A cysteine sits in a surface loop of our target, a bacterial glutaredoxin. It belongs to the Cys-x-x-Cys motif that this family typically uses for thiol-disulfide exchange, and it lies at the site we will explore with a nanobody.

The target sequence: MSKKVYVYALSTCVHCKNTKKFLEEEGIEYDHVDVDQLTGDEREKVVNEIKEYNPKLSFPTLVVDGEKVIVGLQKDEIKEACGK

The starting nanobody: EVQLVESGGGLVQAGDSLRLSCTASGRTSSIYAVAWFRQAPGKEREFVSVIILIIDAIDYADSVRGRFSISADSAKNTVYLQMNSLKPEDTAVYYCAVREDAGYGDVRDENVYDHWGQGTQVTVSS

Here is the predicted structure of the unmutated complex.
């Protein structure tokens, strides 16, 4: 059973780039959004989504199966949540 | 290096409004977030409001939510703090601070900020 990982990111954030690289290296499927590349109402909606998961508004914020929130590149925590 | 100048402080009565300005100069192209903090005599410096410029994300301390609003004018390299319905407990030195890096630190934590202004005094009398 595969886990669904969603990454809230900024396109210019080094930690976000490293997190995407780590997920790819581990063979973990993920989707993402680069919030800084959104505009208007869409960006506002996504910012509000992030606040519900991570009120500190820090990046990256990972959400596994819409439930588990992981802030930053926490390699062991990510592997555990994804059954690696 | 970024340099910050606050202005707009003063003495007002309870219920009045003030607008603070924070104008940035120098290397302003790399500013990620601008925040306001305040420090009353004998108290620790506390978070007031923040704007994350690249994504237009805004947050406020609970004590000022609904009364204060933060905005930015990028053409003037200036961030404003509109303070309405002022109370004596809002009396403090107000500082603006700039964070250049998007790292994973909490934008409400004063320790993640790289540059600080000298502060502007706001005094609210009853």
């Amino acid at each position: 059973m595969s886990k669904k990982v969603y990454v809230y990111a900024l396109s210019t954030c080094v930690h976000c780039k490293n997190t995407k690289k780590f997920l790819e290296e581990e063979g973990i499927e993920y989707d993402h959004v680069d919030v800084d590349q959104l505009t208007g109402d869409e960006r506002e909606k996504v910012v509000n989504e992030i606040k519900e998961y991570n009120p500190k508004l820090s990046f990256p914020t990972l959400v596994v199966d819409g439930e588990k929130v992981i802030v930053g590149l926490q390699k062991d925590e990510i592997k555990e949540a994804c059954g690696k | 290096e970024v340099q910050l100048v606050e202005s707009g402080g003063g003495l007002v009565q309870a219920g009045d409004s003030l607008r603070l300005s924070c104008t940035a100069s120098g290397r302003t192209s790399s500013i990620y977030a601008v925040a306001w903090f305040r420090q009353a005599p004998g108290k620790e410096r506390e978070f007031v409001s923040v704007i994350i410029l690249i994504i237009d994300a805004i947050d406020y301390a609970d004590s000022v939510r609904g009364r204060f609003s933060i905005s930015a004018d990028s053409a003037k390299n200036t961030v404003y703090l509109q303070m309405n319905s002022l109370k004596p407990e809002d009396t403090a030195v107000y500082y603006c601070a700039v964070r250049e890096d998007a790292g994973y630190g909490d934008v409400r934590d004063e320790n993640v900020y790289d540059h600080w202004g000298q502060g502007t005094q706001v005094t609210v009398s009853s």

Residues are numbered sequentially along each chain, with no antibody numbering scheme. Every structure and binding effect here is computed rather than measured, and may be mistaken.

Our cysteine is Cys13. Around it, the target's loops present Leu10, Thr12 and the stretch from Pro55 to Phe59, while its helices supply His15, Val35, Asp36, Arg43, Val47 and Lys51. The starting nanobody meets this surface with Tyr32 from CDR1, several CDR2 residues, and Tyr104 and Asp106 from CDR3. Each step makes one or more swaps in the best design so far and is compared with it.

## Step 1: I54L, D59L, A102I, R108Q

In CDR2, Ile54 rests on the target's Asp36 and hydrogen-bonds through its backbone to Arg43, while Asp59 grazes Pro55. In CDR3, Ala102 just reaches the target's Leu10, and Arg108 brushes Pro55 and Lys56.

Predicted affinity increases, and all four swaps carry forward. Leu54 keeps the old contacts and adds the target's Leu10, Leu59 lies against Lys51 and Leu57, and Ile102 meets Leu10 and Cys13. Gln108 makes no lasting contact. More buried hydrophobic surface is a likely reason, though we cannot credit any one swap.

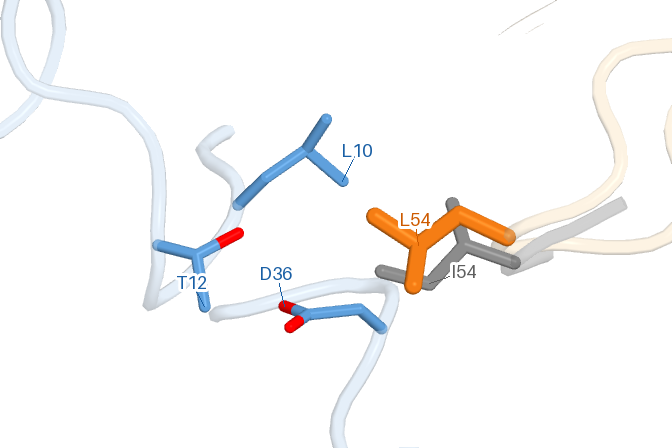
I54L beside the target's Leu10, Thr12 and Asp36, with the old side chain in gray, the new one in orange and target residues in blue. Only one of the repeated predictions is pictured each time, with dashes for its possible hydrogen bonds; only those that persist from model to model count as bonds in the text.

## Step 2: I52A, L54S, G103A, V107S

Ile52 in CDR2 leans on the target's Leu57, and Leu54 covers Leu10 and Asp36. In CDR3, Gly103 skims the target's His15 and Phe59, and Val107 skims Lys56.

This design ranks worse, and no reliable pose emerges. Shortening two hydrophobic CDR2 side chains probably removes useful packing, but the CDR3 swaps may contribute too.

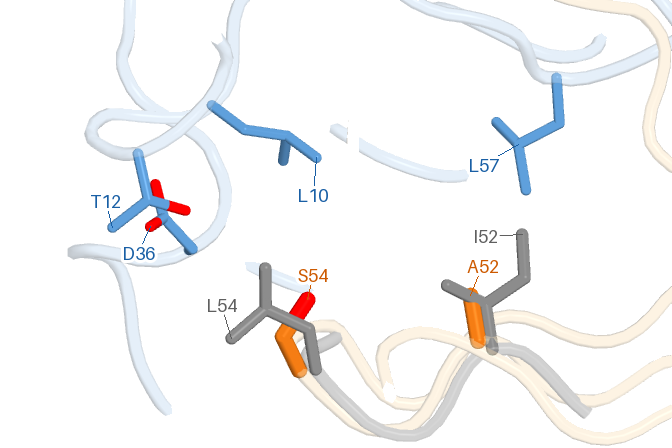
L54S and I52A, with the target's Leu10, Thr12, Asp36 and Leu57.

## Step 3: D101F, Y104E

Both swaps are in CDR3. Asp101 has no stable partner on the target, while Tyr104 lies against its His15 and Gly72.

The pair is predicted to be harmless, ranking about the same, and is not kept. Phe101 also finds no partner. Glu104 stays against His15 and hydrogen-bonds to it, which may compensate for losing the aromatic ring.

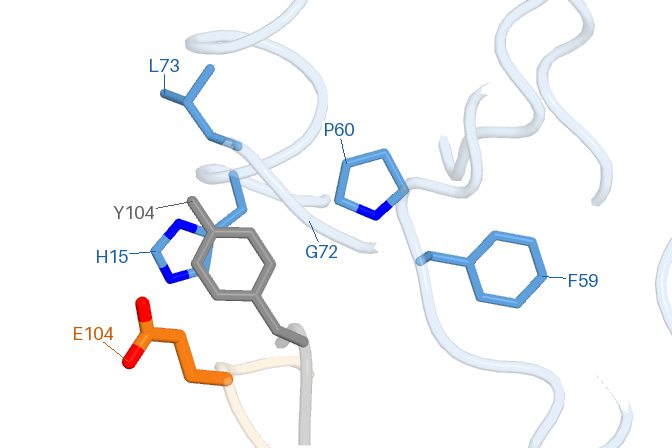
Y104E among the target's His15, Phe59, Pro60, Gly72 and Leu73.

## Step 4: I52Q, I55F, G103A, Y104M

Ile55 in CDR2 nestles among the target's Val35, Asp36, Arg43 and Phe59. Ile52 contacts the target's Leu57, Gly103 lightly meets His15 and Phe59, and Tyr104 sits on His15 and Gly72.

Predicted affinity decreases sharply, leaving no trustworthy pose to inspect. A ring could crowd the space around position 55, and a polar glutamine may suit Leu57 poorly, but these effects cannot be separated.

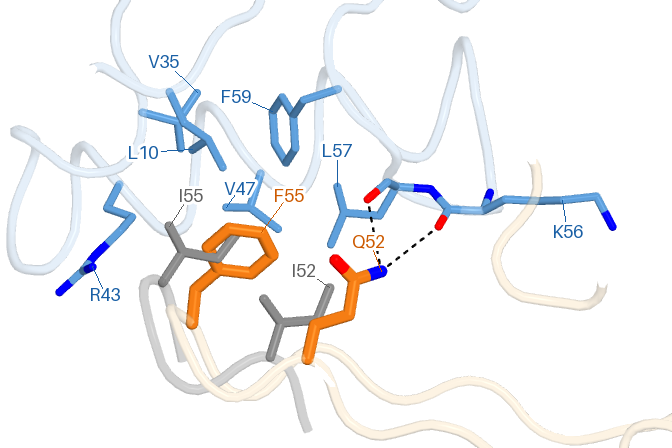
I55F and I52Q, with target residues including Val35, Arg43, Leu57 and Phe59.

## Step 5: I58T

Ile58 in CDR2 engages the target through a hydrogen bond from its backbone to Lys51.

With threonine, the nanobody is predicted to bind more tightly, and this becomes the best design so far. The same backbone bond remains, so the contacts do not explain the gain. Perhaps a smaller side chain suits the loop.

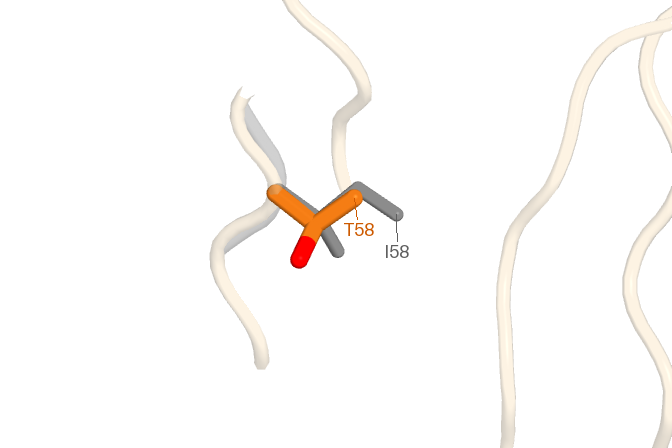
I58T, with no target residue near enough to be drawn.

## Step 6: I52Y, D56N

Back in CDR2, Ile52 presses on the target's Leu57, and Asp56 now makes only glancing contact with Arg43.

Together, the swaps are predicted to be harmful. Tyr52 still contacts Leu57 and even hydrogen-bonds to its backbone, while Asn56 stays at the margin of Arg43. Elsewhere, the binder's Leu59 gains the target's Lys56, but Leu54 loses Asp36. The larger ring may shift the loop, and removing a negative charge near Arg43 may also cost something.

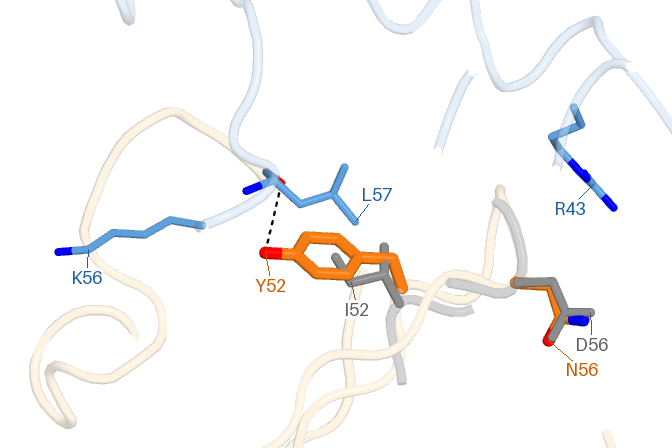
I52Y and D56N, with the target's Arg43, Lys56 and Leu57.

## Step 7: A57Y

Ala57 in CDR2 sets its methyl group against Val47, on a target helix.

The tyrosine version ranks far worse and has no dependable pose. Since this is the only swap, the likely reading is that a space suited to a methyl group cannot take a ring.

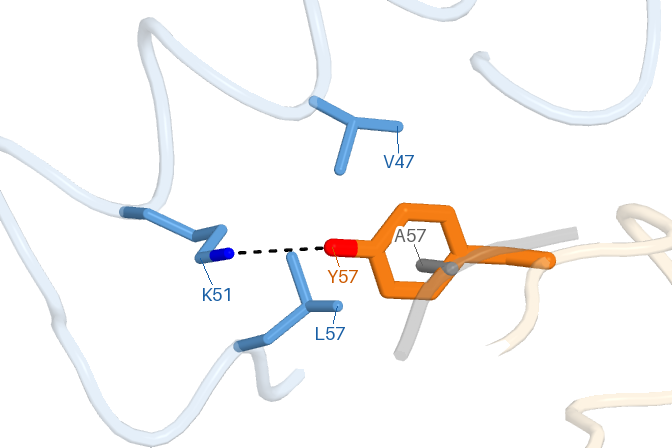
A57Y near the target's Val47, Lys51 and Leu57.

## Step 8: L59N

Leu59 in CDR2 lies along the target's Lys51, a residue whose charged tip sits on a hydrocarbon stem.

Predicted affinity decreases. Asn59 gives up that packing and hydrogen-bonds to the backbone of the target's Pro55. An exposed hydrogen bond competes with water, so it may be a poor trade for hydrophobic contact.

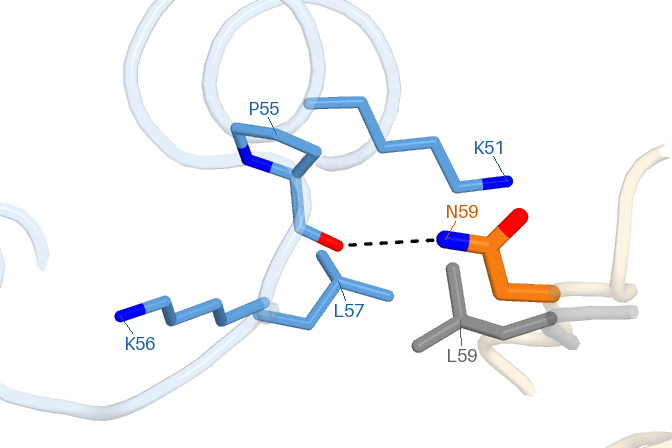
L59N, with the target's Lys51, Pro55, Lys56 and Leu57.

## Step 9: I55L, A57G, G103L, D106S

Ile55 sits among the target's Val35, Asp36, Arg43 and Phe59, and Ala57 touches Val47. In CDR3, Gly103 brushes the target's His15, Ser58 and Phe59, while Asp106 rests on Lys56 and forms a salt bridge with it.

This nanobody is predicted to bind much more weakly, and its placement is uncertain. The swaps remove a charge pair, alter CDR2 packing and add bulk where glycine lay close to the target. Any of these could be responsible.

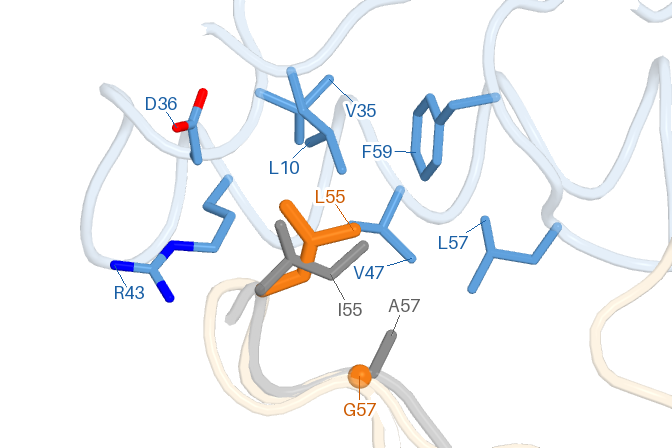
I55L and A57G, with target residues including Val35, Arg43, Val47 and Phe59.

## Step 10: L59D, I102M

Leu59 in CDR2 contacts the target's Lys51, and Ile102 in CDR3 contacts Cys13.

The result ranks far worse, with no convincing pose. Although aspartate could pair with a lysine, the loss fits step 8, where a polar residue was a poor substitute for Leu59. The more flexible methionine may share the blame.

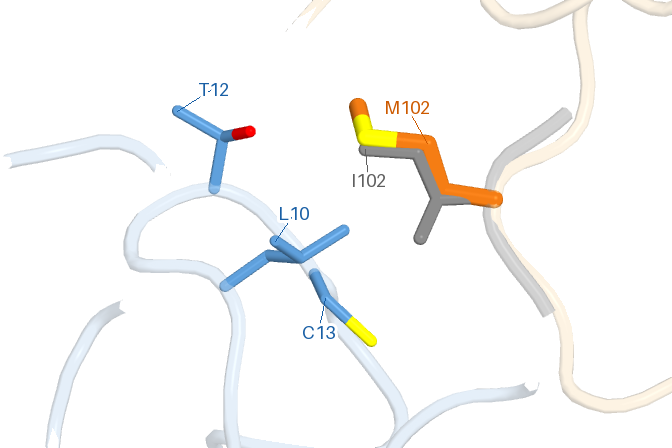
I102M beside the target's Leu10, Thr12 and Cys13.

## Step 11: T58V, G105S

Thr58 in CDR2 holds the backbone hydrogen bond to the target's Lys51. Gly105 in CDR3 has no consistent contact.

These swaps are predicted to be helpful, and both join the best design so far. Val58 preserves the bond, and Ser105 just reaches the target's Ser58. Such small contact changes explain little. Valine matches threonine in size, and serine may steady CDR3, but neither is tested alone.

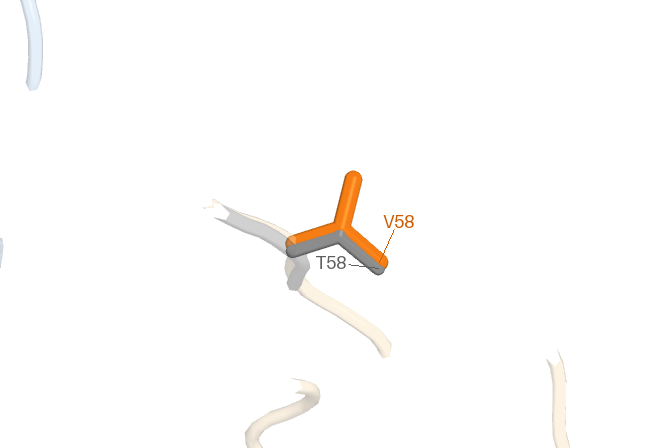
T58V, with no target residue within drawing range.

## Step 12: Y32M, S105E

Tyr32 in CDR1 rests against the target's Leu10, and Ser105 in CDR3 grazes Ser58.

Predicted affinity decreases by a large margin. Met32 has no stable contact, and Glu105 only skims the target's His15 and Ser58. The binder's Ile102 also loses Cys13, although Asp56 gains a salt bridge to Arg43. Weaker packing around Leu10 and Cys13 is a plausible cause, and either swap could contribute.

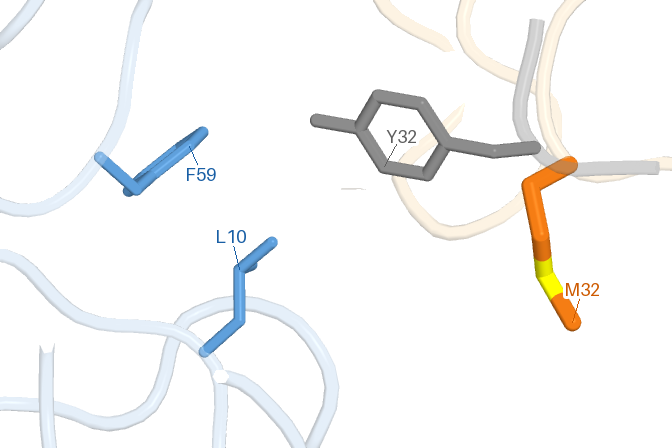
Y32M, with the target's Leu10 and Phe59.

## Step 13: I102Y

Ile102 in CDR3 sits against the target's Cys13.

Tyrosine ranks worse here. It lies on the target's Thr12 instead, and over in CDR2 the binder's Ala57 loses touch with Val47. The ring probably fits less well beside the cysteine and may nudge the whole nanobody.

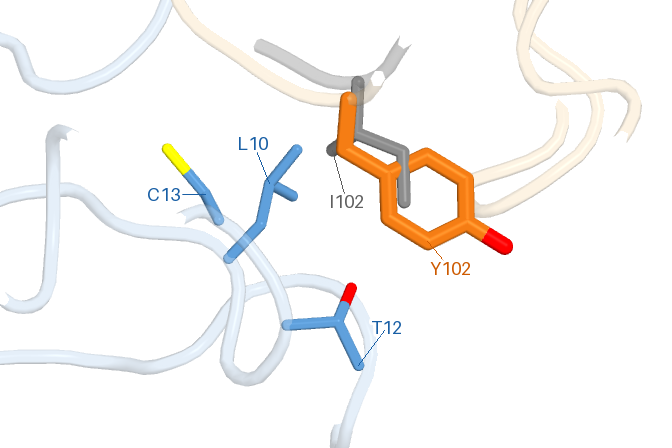
I102Y next to the target's Leu10, Thr12 and Cys13.

## Step 14: A57F

We return to Ala57 in CDR2 and its contact with the target's Val47.

Phenylalanine is predicted to be very harmful, and the pose again becomes unreliable. This ring lacks tyrosine's hydroxyl yet fares similarly, which points to bulk as the problem.

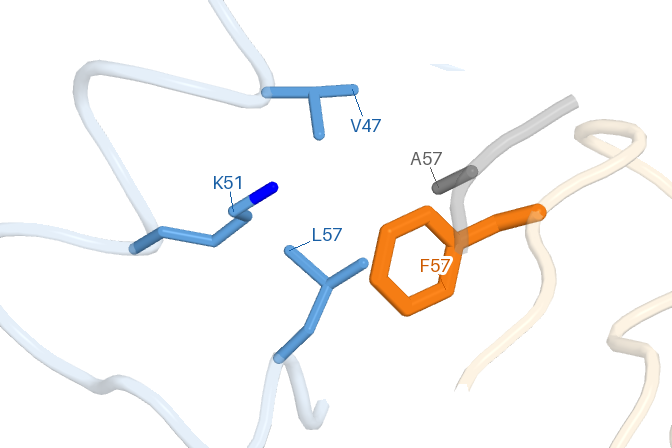
A57F, with the target's Val47, Lys51 and Leu57.

## Step 15: L59V, S105Y

In the best design so far, Leu59 in CDR2 spans the target's Lys51 and Leu57, while Ser105 in CDR3 lightly touches Ser58.

The new design is predicted to bind far more weakly. Val59 keeps Leu57 but loses Lys51, and Tyr105 still only brushes Ser58. Valine may be too short. However, both designs with a large residue at position 105 rank far worse, so that swap is also suspect.

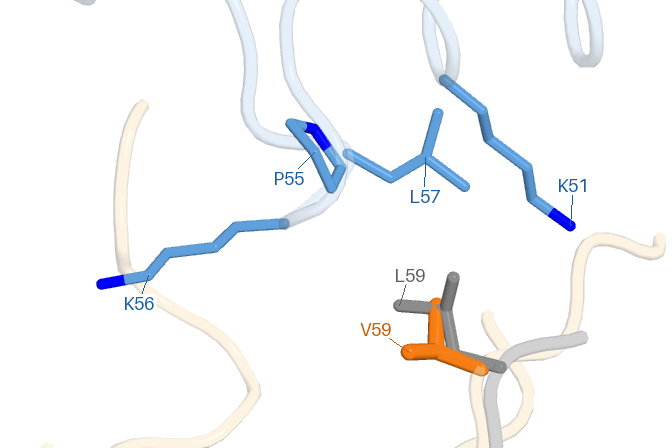
L59V among the target's Lys51, Pro55, Lys56 and Leu57.

## Step 16: I52T

Ile52 in CDR2 makes a hydrophobic contact with the target's Leu57.

With this swap alone, predicted affinity decreases steeply, and no credible pose remains. Threonine is branched like isoleucine, but shorter and polar. Taken with the other swaps here, this suggests that Leu57 needs a nonpolar partner of about isoleucine's size.

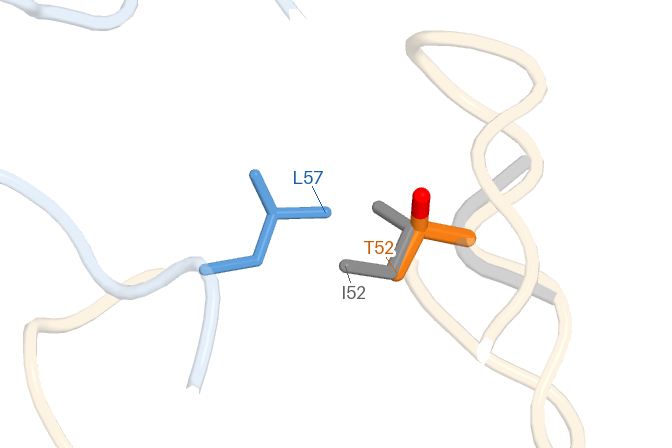
I52T beside the target's Leu57.

## Step 17: R99L

Arg99, near the start of CDR3, has no persistent contact with the target.

The leucine version ranks better and is kept. Leu99 makes no stable contact either, but the binder's Ile102 now also rests on the target's Thr12. The effect therefore seems indirect, perhaps through the shape of CDR3.

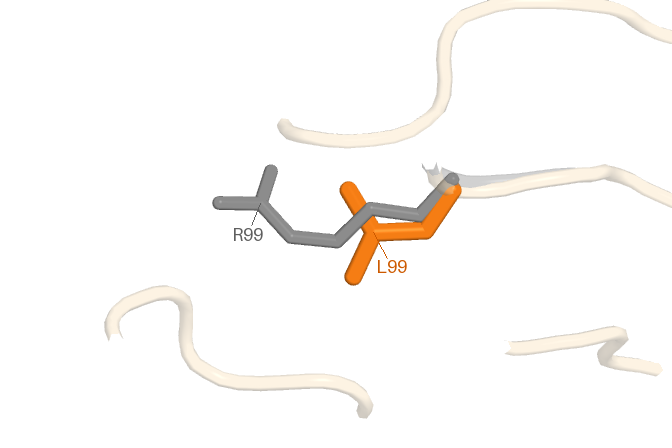
R99L, with no target residue close enough to appear.

## What this target wants

The design from step 17 is the best overall. It ranks far better than the start, and its interface is predicted with confidence. It carries I54L, I58V, D59L, R99L, A102I, G105S and R108Q.

Its sequence: EVQLVESGGGLVQAGDSLRLSCTASGRTSSIYAVAWFRQAPGKEREFVSVIILLIDAVLYADSVRGRFSISADSAKNTVYLQMNSLKPEDTAVYYCAVLEDIGYSDVQDENVYDHWGQGTQVTVSS

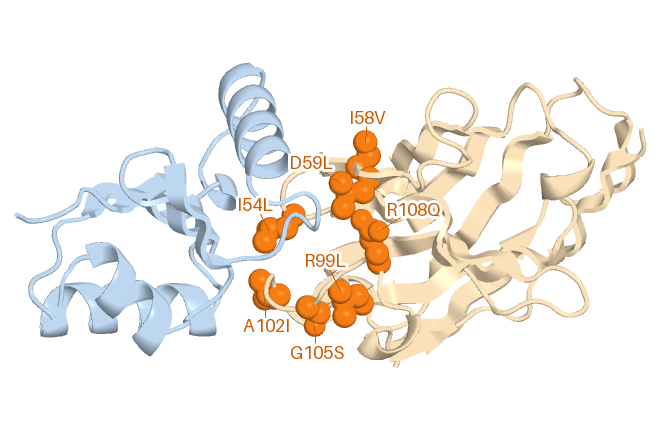
The whole final complex, with the target in pale blue, the binder in pale orange and side chains that differ from the start as orange spheres.

The predictions favor a closely fitted, aliphatic CDR2. They want isoleucine at binder position 52 against the target's Leu57, a small alanine at 57 against Val47, and leucine at 59 across Lys51 and Leu57. Leu54 covers the target's Leu10 and Asp36, while Ile55 sits among Val35, Asp36, Arg43 and Phe59, though neither is varied alone. Both hydrogen-bond to Arg43 through their backbones. Position 58 does the same with Lys51, and the preferred designs have a compact threonine or valine there.

In CDR3, the predictions favor isoleucine at 102 against the target's Thr12 and Cys13, with leucine at 99 apparently helping indirectly. Gly103 makes a backbone-to-backbone hydrogen bond with the target's Phe59, and Asp106 pairs with Lys56. Position 104 meets the target's His15 and seems to accept glutamate as well as tyrosine. In CDR1, Tyr32 adds cover for Leu10.

The clearest predicted penalties come from rings at binder positions 57 and 102, and from small polar residues at 52 and 59. Replacing Gly103 or enlarging Ser105 also looks risky, although that evidence comes only from combined swaps. On this surface, the predictions favor preserving well-sized hydrophobic contacts over trading them for a new hydrogen bond or salt bridge.